User: The target is a bacterial thioredoxin-dependent peroxiredoxin.

Target sequence: MSLKEQLTTLKSKSQSQIPEDIQKTMFDDLKKLGESGIIEGAPKTGEKLKDFTLSNHLGENKSLSELRKKGPVVVTFYRGGWCPYCNLELHAYQAVLQDIKDAGATLVAITPELPDESLTTSERHGLKFEVLTDTNSDYAREIGIVFTLSEELRSIYESFGIKVEKHNGKGQFDLPLAATFVVDTDGTIACAFVEADYKLRAEPSDVVNVLKTLVK

Starting binder: MKKLKFKVEVKNPVTKELIELDVEAEYDPDEDNAIIEADVYDDGVLIGSIYFRKKGDELHRVGSEPYAILLSSEDNADKIFEKIVERLR

In silico complex, binder last:
Amino acid sequence: MSLKEQLTTLKSKSQSQIPEDIQKTMFDDLKKLGESGIIEGAPKTGEKLKDFTLSNHLGENKSLSELRKKGPVVVTFYRGGWCPYCNLELHAYQAVLQDIKDAGATLVAITPELPDESLTTSERHGLKFEVLTDTNSDYAREIGIVFTLSEELRSIYESFGIKVEKHNGKGQFDLPLAATFVVDTDGTIACAFVEADYKLRAEPSDVVNVLKTLVK
Amino acid sequence: MKKLKFKVEVKNPVTKELIELDVEAEYDPDEDNAIIEADVYDDGVLIGSIYFRKKGDELHRVGSEPYAILLSSEDNADKIFEKIVERLR
């Protein structure tokens, strides 16, 4: 089953569990975000993706510049382990991780979610790729894919039982777009998937296909 | 391998409706400190998982992975884990 099919199924189940007026508010907020110019300002195919140095749960620093010396790098942003759509995406990438490696590439995931002292998202889900913490969304903001969760959505998320500050830190309501970038060894973005709607994700098999087109 | 299977009642955090969920896990009682996955179903549909470790006689919740809003609720996740602890004691 493709990630797109799994996301569609999740969307349908969520619609049955959320009152229509709340759904409309969430939809209107996504529409406003899409119309804000954030997509137009995001990194694009043909541009160089700015370098990062971010830590994994062990405190080890990973940088894009070092990673791309070994081959192309797939950089994917996710909101946090509280997000059902993000969890489906991370598992879908795990399912194709060997294909990514066979194409000579490295996969890293970036999230503002702070690591749990006792267990990380990677340990909980059995992920075999790096998950890096973008504390306070500093890197996502630098590349222009950050937004601040509106007061109205904060209230809606809390009604769902989701407390964003617990995951990201006190006072932290910035979230990245769930973007994916395929970065070639010279730092050039070969493919960019950027959507305002957090329910939409790049299909991991499409990412693998892009990787197969890159010159070694 | 041991099996854990039970029902738990939780509240839809938005509509306040009471929902009965099925919880299932399978684990090796001789394997200490391994991550154990308890799968949670709503009317036969997997809606997420609760992860925990067994260290001797103690259970340590290590997280959850929601696939639906019902399990994104921390209160619901806590209630399910409390029931797991009761069933394994």
């Amino acid at each position: 089953m493709s990630l797109k099919e799994q996301l569609t199924t999740l969307k349908s189940k969520s619609q049955s569990q959320i009152p229509e007026d709340i759904q409309k508010t969430m939809f209107d907020d996504l529409k406003k975000l899409g119309e804000s110019g954030i997509i137009e300002g995001a990194p694009k195919t043909g541009e160089k993706l700015k370098d990062f140095t971010l830590s994994n749960h062990l405190g080890e620093n990973k940088s894009l510049s070092e990673l791309r010396k070994k081959g192309p790098v797939v950089v994917t942003f996710y909101r946090g382990g509280w997000c059902p759509y993000c969890n489906l995406e991370l598992h879908a990438y795990q399912a194709v991780l060997q294909d990514i490696k066979d194409a000579g590439a490295t996969l890293v995931a970036i999230t503002p979610e702070l690591p749990d002292e006792s267990l990380t998202t990677s340990e909980r889900h059995g992920l075999k790729f790096e998950v890096l913490t973008d504390t306070n969304s500093d890197y996502a903001r630098e590349i222009g894919i950050v937004f601040t969760l509106s007061e109205e959505l904060r209230s809606i998320y809390e009604s769902f039982g989701i407390k964003v500050e617990k995951h990201n830190g006190k006072g932290q309501f910035d979230l990245p777009l769930a973007a994916t970038f395929v970065v070639d060894t010279d730092g050039t973005i070969a493919c960019a998937f950027v959507e305002a709607d957090y329910k939409l994700r790049a299909e991991p098999s499409d990412v693998v296909n892009v990787l197969k087109t890159l010159v070694k | 391998m041991k099996k854990l299977k039970f029902k738990v009642e939780v509240k839809n955090p938005v509509t306040k409706e009471l929902i009965e969920l099925d919880v299932e896990a399978e684990y090796d009682p001789d394997e200490d400190n391994a991550i154990i996955e308890a799968d949670v179903y709503d009317d036969g549909v997997l809606i997420g998982s609760i992860y925990f470790r067994k260290k001797g006689d103690e259970l340590h919740r290590v997280g959850s992975e929601p696939y639906a809003i019902l399990l994104s609720s921390e209160d619901n996740a806590d209630k399910i884990f409390e029931k797991i602890v009761e069933r394994l004691r």

Model: Every structure and binding outcome here is a prediction from a modeled interface, not a measurement.

User: What do Gly63Gln and Glu65Arg do in the binder's fifth strand?

Model: Predicted binding is about the same, so the starting design remains the running best. Glu65 hydrogen-bonds to target His91 and His125 and rests against Asn87, whereas arginine keeps only the Asn87 contact. Gln63 brushes target Leu119 and Glu123. The contacts don't explain why the lost bonds cost so little.

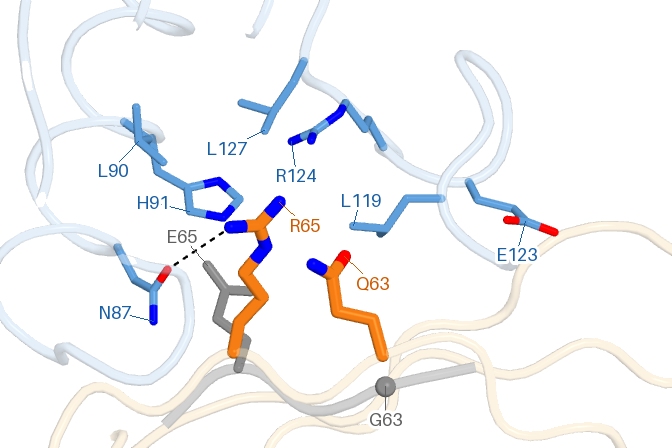
Glu65Arg and Gly63Gln near target Asn87, His91 and Leu119, with old side chains gray, new ones orange and target residues blue. The close-ups each come from a single predicted structure, whose polar contacts are dashed; only those that persist from model to model count as bonds in the text.

User: What about Asp75Glu, in the binder's first helix?

Model: The calculation is indifferent, and the change is dropped. Neither side chain holds a steady contact with the target, though neighboring Glu74 loses its salt bridge to target Lys166.

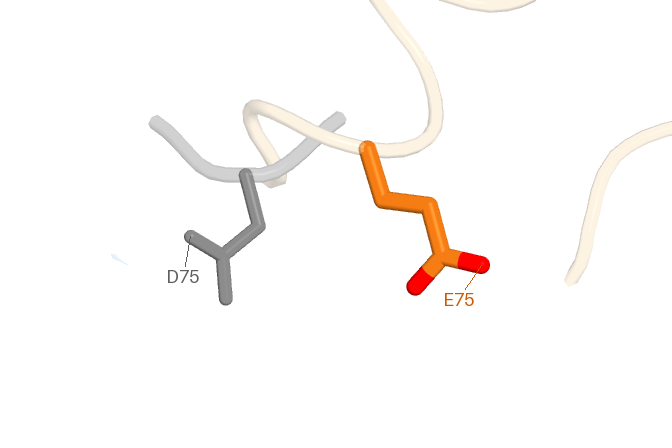
Asp75Glu, with no target residue close enough to draw.

User: And Tyr67Thr, in the loop after the fifth strand?

Model: It is computed to be neutral and is not kept. Tyrosine lies against target Asn87 and Leu88, while threonine reaches only Leu88, suggesting that the ring adds little here.

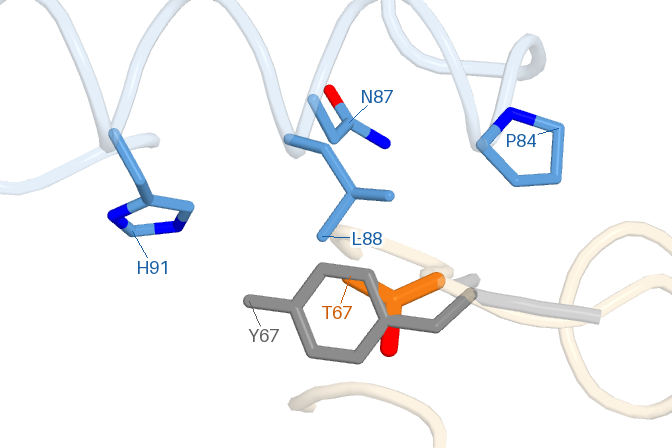
Tyr67Thr beside target Asn87 and Leu88.

User: How do Leu70Lys and Ser73Arg fare in that loop?

Model: They bring a large predicted loss. In the running best, Leu70 grazes target Gln17, and Ser73 grazes target Phe160 and Gly161. The mutant cannot be placed reliably on the target, so no contacts explain the loss.

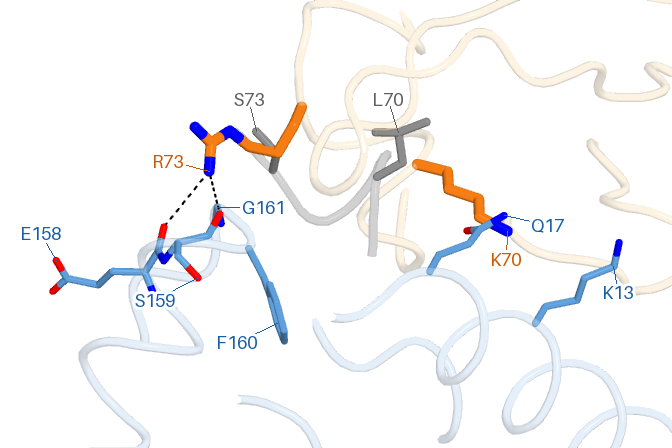
Leu70Lys and Ser73Arg near target Gln17, Phe160 and Gly161.

User: What about Asp42Gln in the third strand, with Tyr67Arg and the helix change Glu74Asp?

Model: Predicted binding holds level, and the running best stands. Gln42 turns a faint contact with target Gln17 into a hydrogen bond. Asp74 retains the salt bridge to target Lys166 and adds a backbone hydrogen bond with Gly161. Arg67, however, only skims the surface where tyrosine sits snugly, so the effects may cancel.

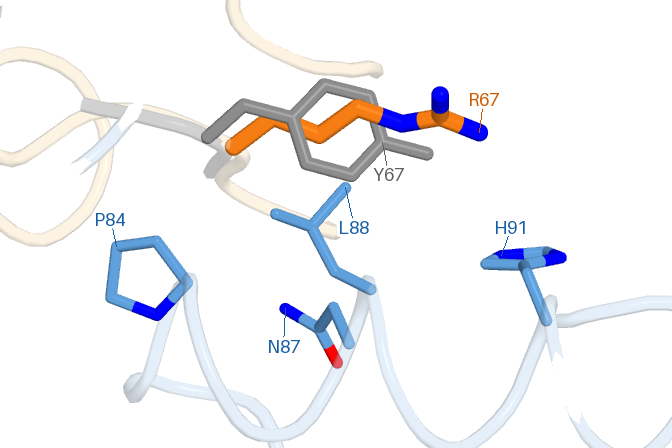
Tyr67Arg near target Pro84, Leu88 and His91.

User: What happens with Val62Ala in the fifth strand and Ile69Phe in the loop?

Model: A large predicted gain makes this mutant the running best. Phe69 keeps isoleucine's contacts with target Ile18 and Phe160, extends to Ser14 and Gln17, and gains a backbone hydrogen bond to Ser14. Ala62 settles against target Leu119, whereas valine has no steady partner. The aromatic ring plausibly fills a partly hydrophobic pocket better, but neither change is tested alone.

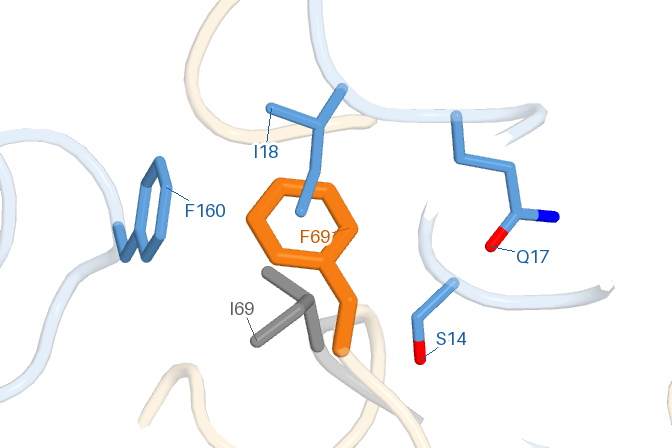
Ile69Phe among target Ser14, Gln17, Ile18 and Phe160.

User: From there, what do Glu37Leu, Pro66Glu and Phe69Ile do?

Model: The calculation strongly disfavors them and finds no dependable binding arrangement. Glu37, in the third strand, has no steady target contact to lose. Pro66, in the fifth, leans on target Trp82 and hydrogen-bonds through its backbone to Asn87. A charge there, or removal of the Phe69 ring, could be costly, but the effects cannot be separated.

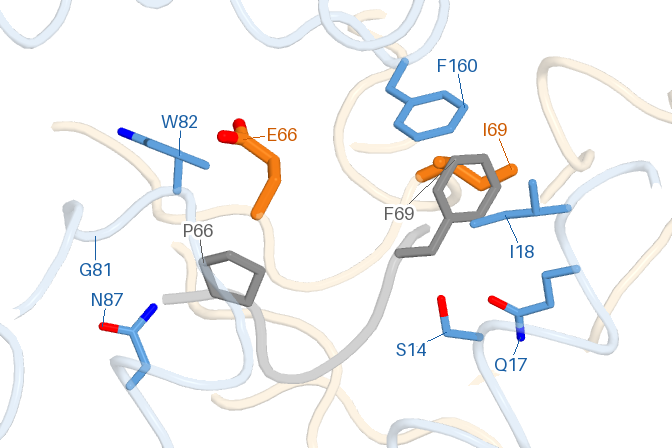
Phe69Ile and Pro66Glu near target Ile18, Trp82, Asn87 and Phe160.

User: And Glu65Arg by itself?

Model: This mutant is predicted to bind more weakly. Arginine trades the hydrogen bonds to target His91 and His125 for one to the Arg124 backbone, and binder Phe69 loses its hold on target Ser14. An acid probably suits these histidines better, although arginine's neutral result alongside Gly63Gln suggests that context matters.

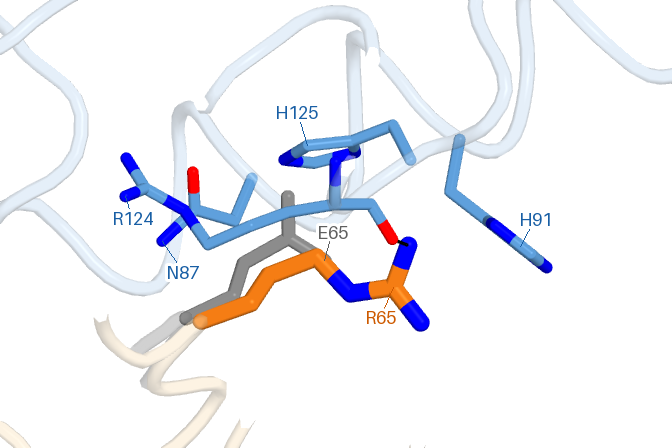
Glu65Arg near target His91, Arg124 and His125.

User: What does Ala68Ile do in the loop?

Model: It is computed to be unfavorable. Isoleucine presses against target Leu10, Lys13 and Ser14, which alanine only brushes. Meanwhile, binder Phe69 loses target Ser14, and binder Leu70 loses target Gln17. The added bulk seems to lever its neighbors away.

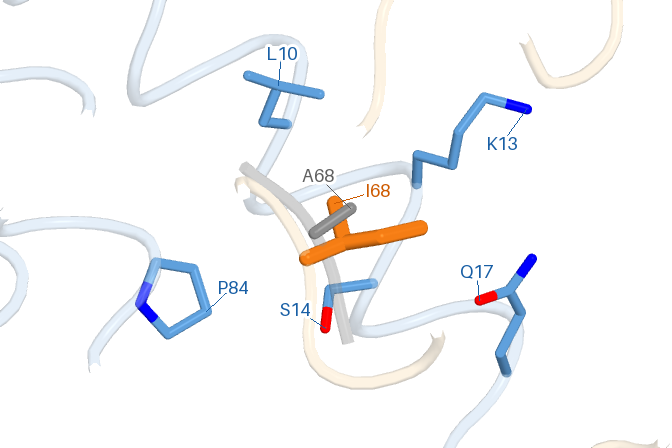
Ala68Ile beside target Leu10, Lys13 and Ser14.

User: How about Asp42Leu, Tyr67Trp and Phe69Arg?

Model: The predicted loss is large, with no trustworthy placement of the binder. In the running best, Asp42 forms a salt bridge with target Lys13, Tyr67 hydrogen-bonds to target His91, and Phe69 covers target Ile18 and Phe160. Removing the acid and putting a charge by hydrophobic residues are both plausible causes.

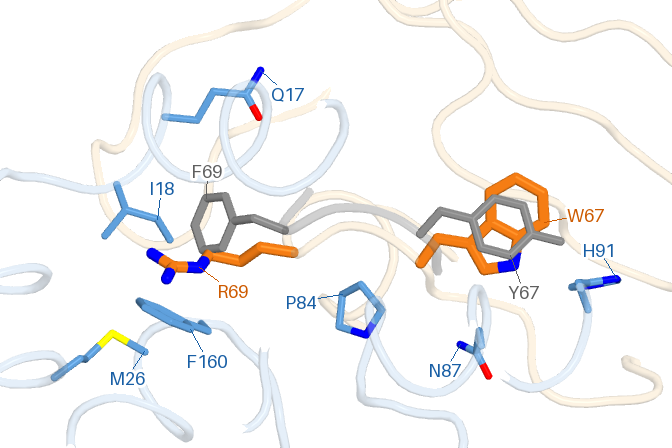
Tyr67Trp and Phe69Arg, laid onto the earlier design's pose, near target Ile18, His91 and Phe160.

User: What about Val45Leu in the fourth strand, with Tyr67Thr and Ser72Ala in the loop?

Model: This mutant is predicted to bind more tightly, and all three changes carry forward. Leu45 keeps valine's contact with target Lys13 and also reaches Thr9. Thr67 retains only target Leu88, while Ala72 stays against target Ile162 but gives up serine's hydrogen bond to the Trp82 backbone. Better nonpolar packing may outweigh the lost hydrogen bonds, though no single change can take the credit.

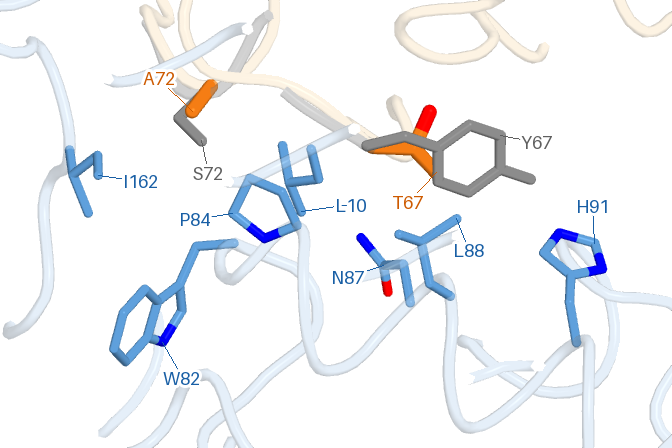
Tyr67Thr and Ser72Ala near target Trp82, Leu88 and Ile162.

User: And Ala68Gly?

Model: It is favored by the calculation and joins the running best. Both residues lightly touch target Leu10 and Pro84, so contacts don't explain the gain. Taken with the isoleucine result, it suggests that the loop benefits from minimal bulk or extra backbone freedom here.

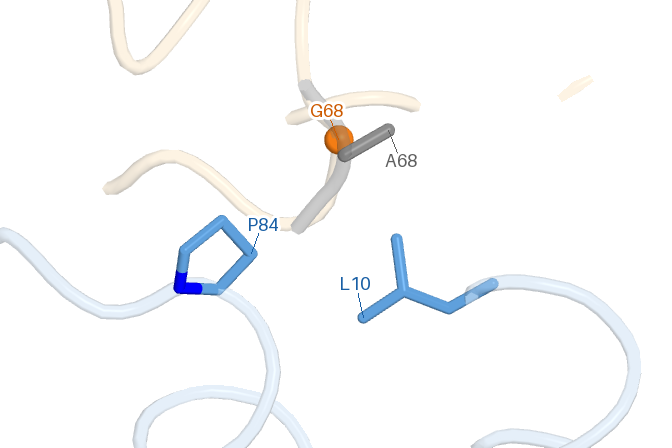
Ala68Gly beside target Leu10 and Pro84.

User: What does Glu65Asp do?

Model: Predicted binding is essentially unchanged, so Glu65 stays. Glutamate now hydrogen-bonds to target His91, while aspartate bonds to Asn87 and His125 as well. Binder Pro66 loses its contact with target Trp82, however, which may offset the extra bonds.

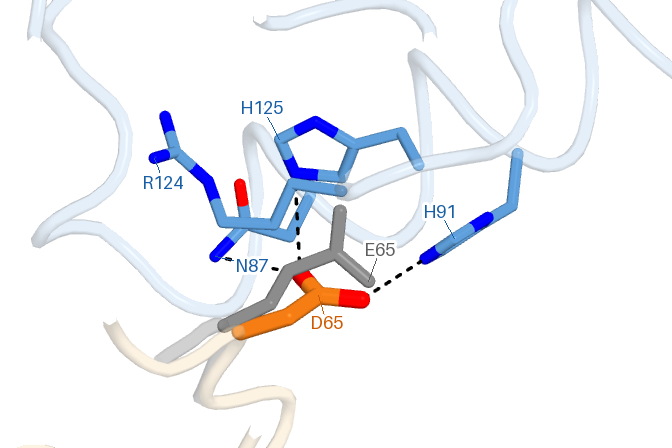
Glu65Asp among target Asn87, His91 and His125.

User: How do Asp42Tyr, Ala62Asn and Glu74Ile fare?

Model: They are computed to be highly unfavorable, and the binder shifts on the target. Tyr42 loses the salt bridge to target Lys13 and the hydrogen bond to Gln17. Ile74 merely rests on target Gly161, where glutamate bonds to Gly161, Lys166 and His167. Asn62, like alanine, makes only glancing contacts. Losing both acids probably removes anchors on opposite sides of the site.

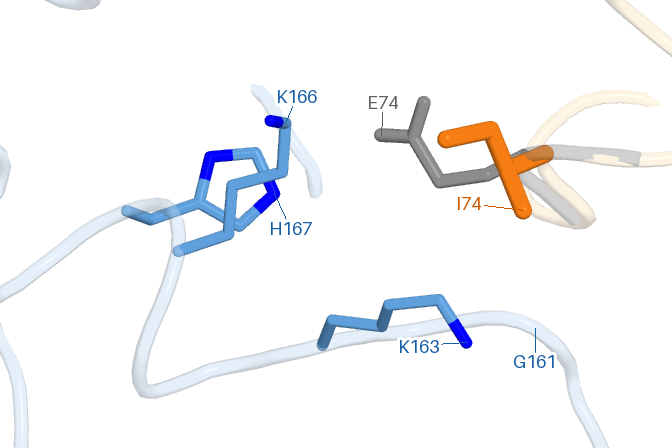
Glu74Ile near target Gly161, Lys163, Lys166 and His167.

User: What about Ala62Met?

Model: There is no clear predicted gain or loss, and Ala62 stays. Methionine lies more firmly against target Ser118 and Leu119, but that added contact apparently buys little.

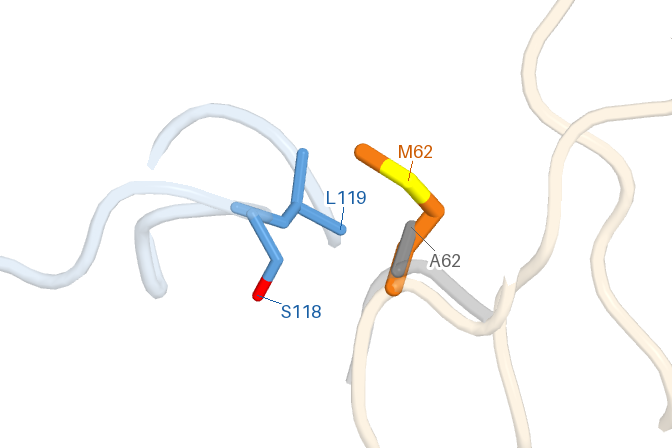
Ala62Met beside target Ser118 and Leu119.

User: And Gly63Tyr with Leu70Ala?

Model: The mutant is predicted to bind far more weakly. Tyr63 meets target Leu119, where glycine only grazes Ser118, but Ala70 gives up leucine's contact with target Gln17. Binder Asn12 also loses its hydrogen bond to the Gln17 backbone, and binder Val14 and Thr15 slide off target Pro19. Either change could drive this rearrangement.

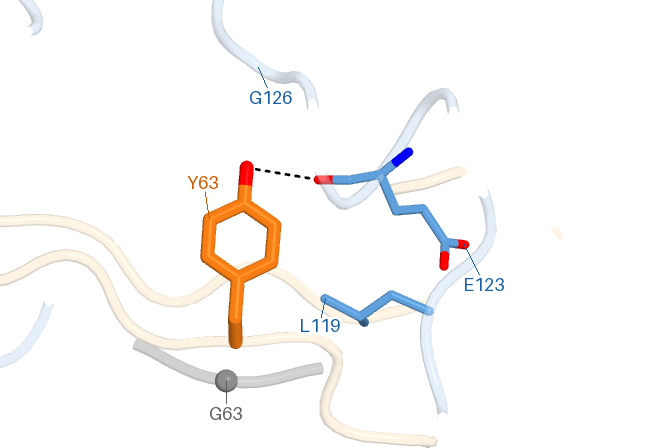
Gly63Tyr near target Leu119 and Glu123.

User: What happens with Asp42Tyr and Leu45Ala?

Model: The pair gives a predicted loss. Tyr42 only brushes target Gln17, forfeiting aspartate's bonds to it and to Lys13. Ala45 scarcely reaches target Lys13 and loses Thr9. Both changes likely loosen the grip on the same target helix.

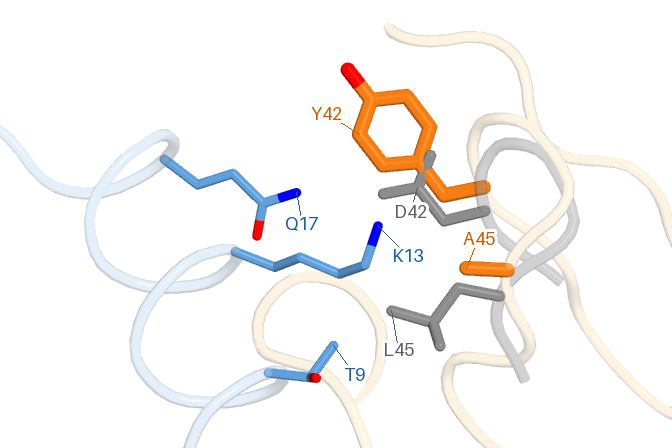
Asp42Tyr and Leu45Ala near target Thr9, Lys13 and Gln17.

User: Which design is best overall?

Model: It carries Val45Leu, Val62Ala, Tyr67Thr, Ala68Gly, Ile69Phe and Ser72Ala. Its interface is modeled with confidence, and it is predicted to bind far more tightly than the start.

Final binder: MKKLKFKVEVKNPVTKELIELDVEAEYDPDEDNAIIEADVYDDGLLIGSIYFRKKGDELHRAGSEPTGFLLASEDNADKIFEKIVERLR

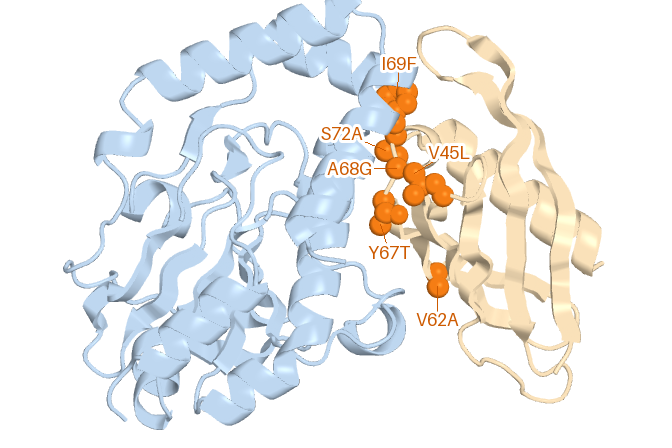
The whole final complex, with the target pale blue, the binder pale orange and side chains that differ from the start as orange spheres.

User: What does this target want from a binder?

Model: The predictions favor a nonpolar center flanked by acids. At the center, binder Phe69 meets target Ile18 and Phe160, Pro66 meets target Trp82, and Ala72 meets target Pro84 and Ile162. Binder Leu45 and Leu70 lie along the target helix bearing Thr9, Lys13 and Gln17, while binder residues 13 to 15 cover target Pro19 and Phe160. Among the acids, Asp42 pairs with target Lys13, Glu65 or Asp65 with target His91, and Glu74 with target Lys166. Glycine is favored at binder position 68, and small side chains suffice at 62 and 67.

The calculation disfavors bulk at 68 and, as a lone change, arginine at 65. Combined changes, which are less conclusive, also argue against replacing the acids at 42 and 74 with hydrophobic residues, trimming the leucines at 45 and 70, or placing charges at 66, 69 and 70.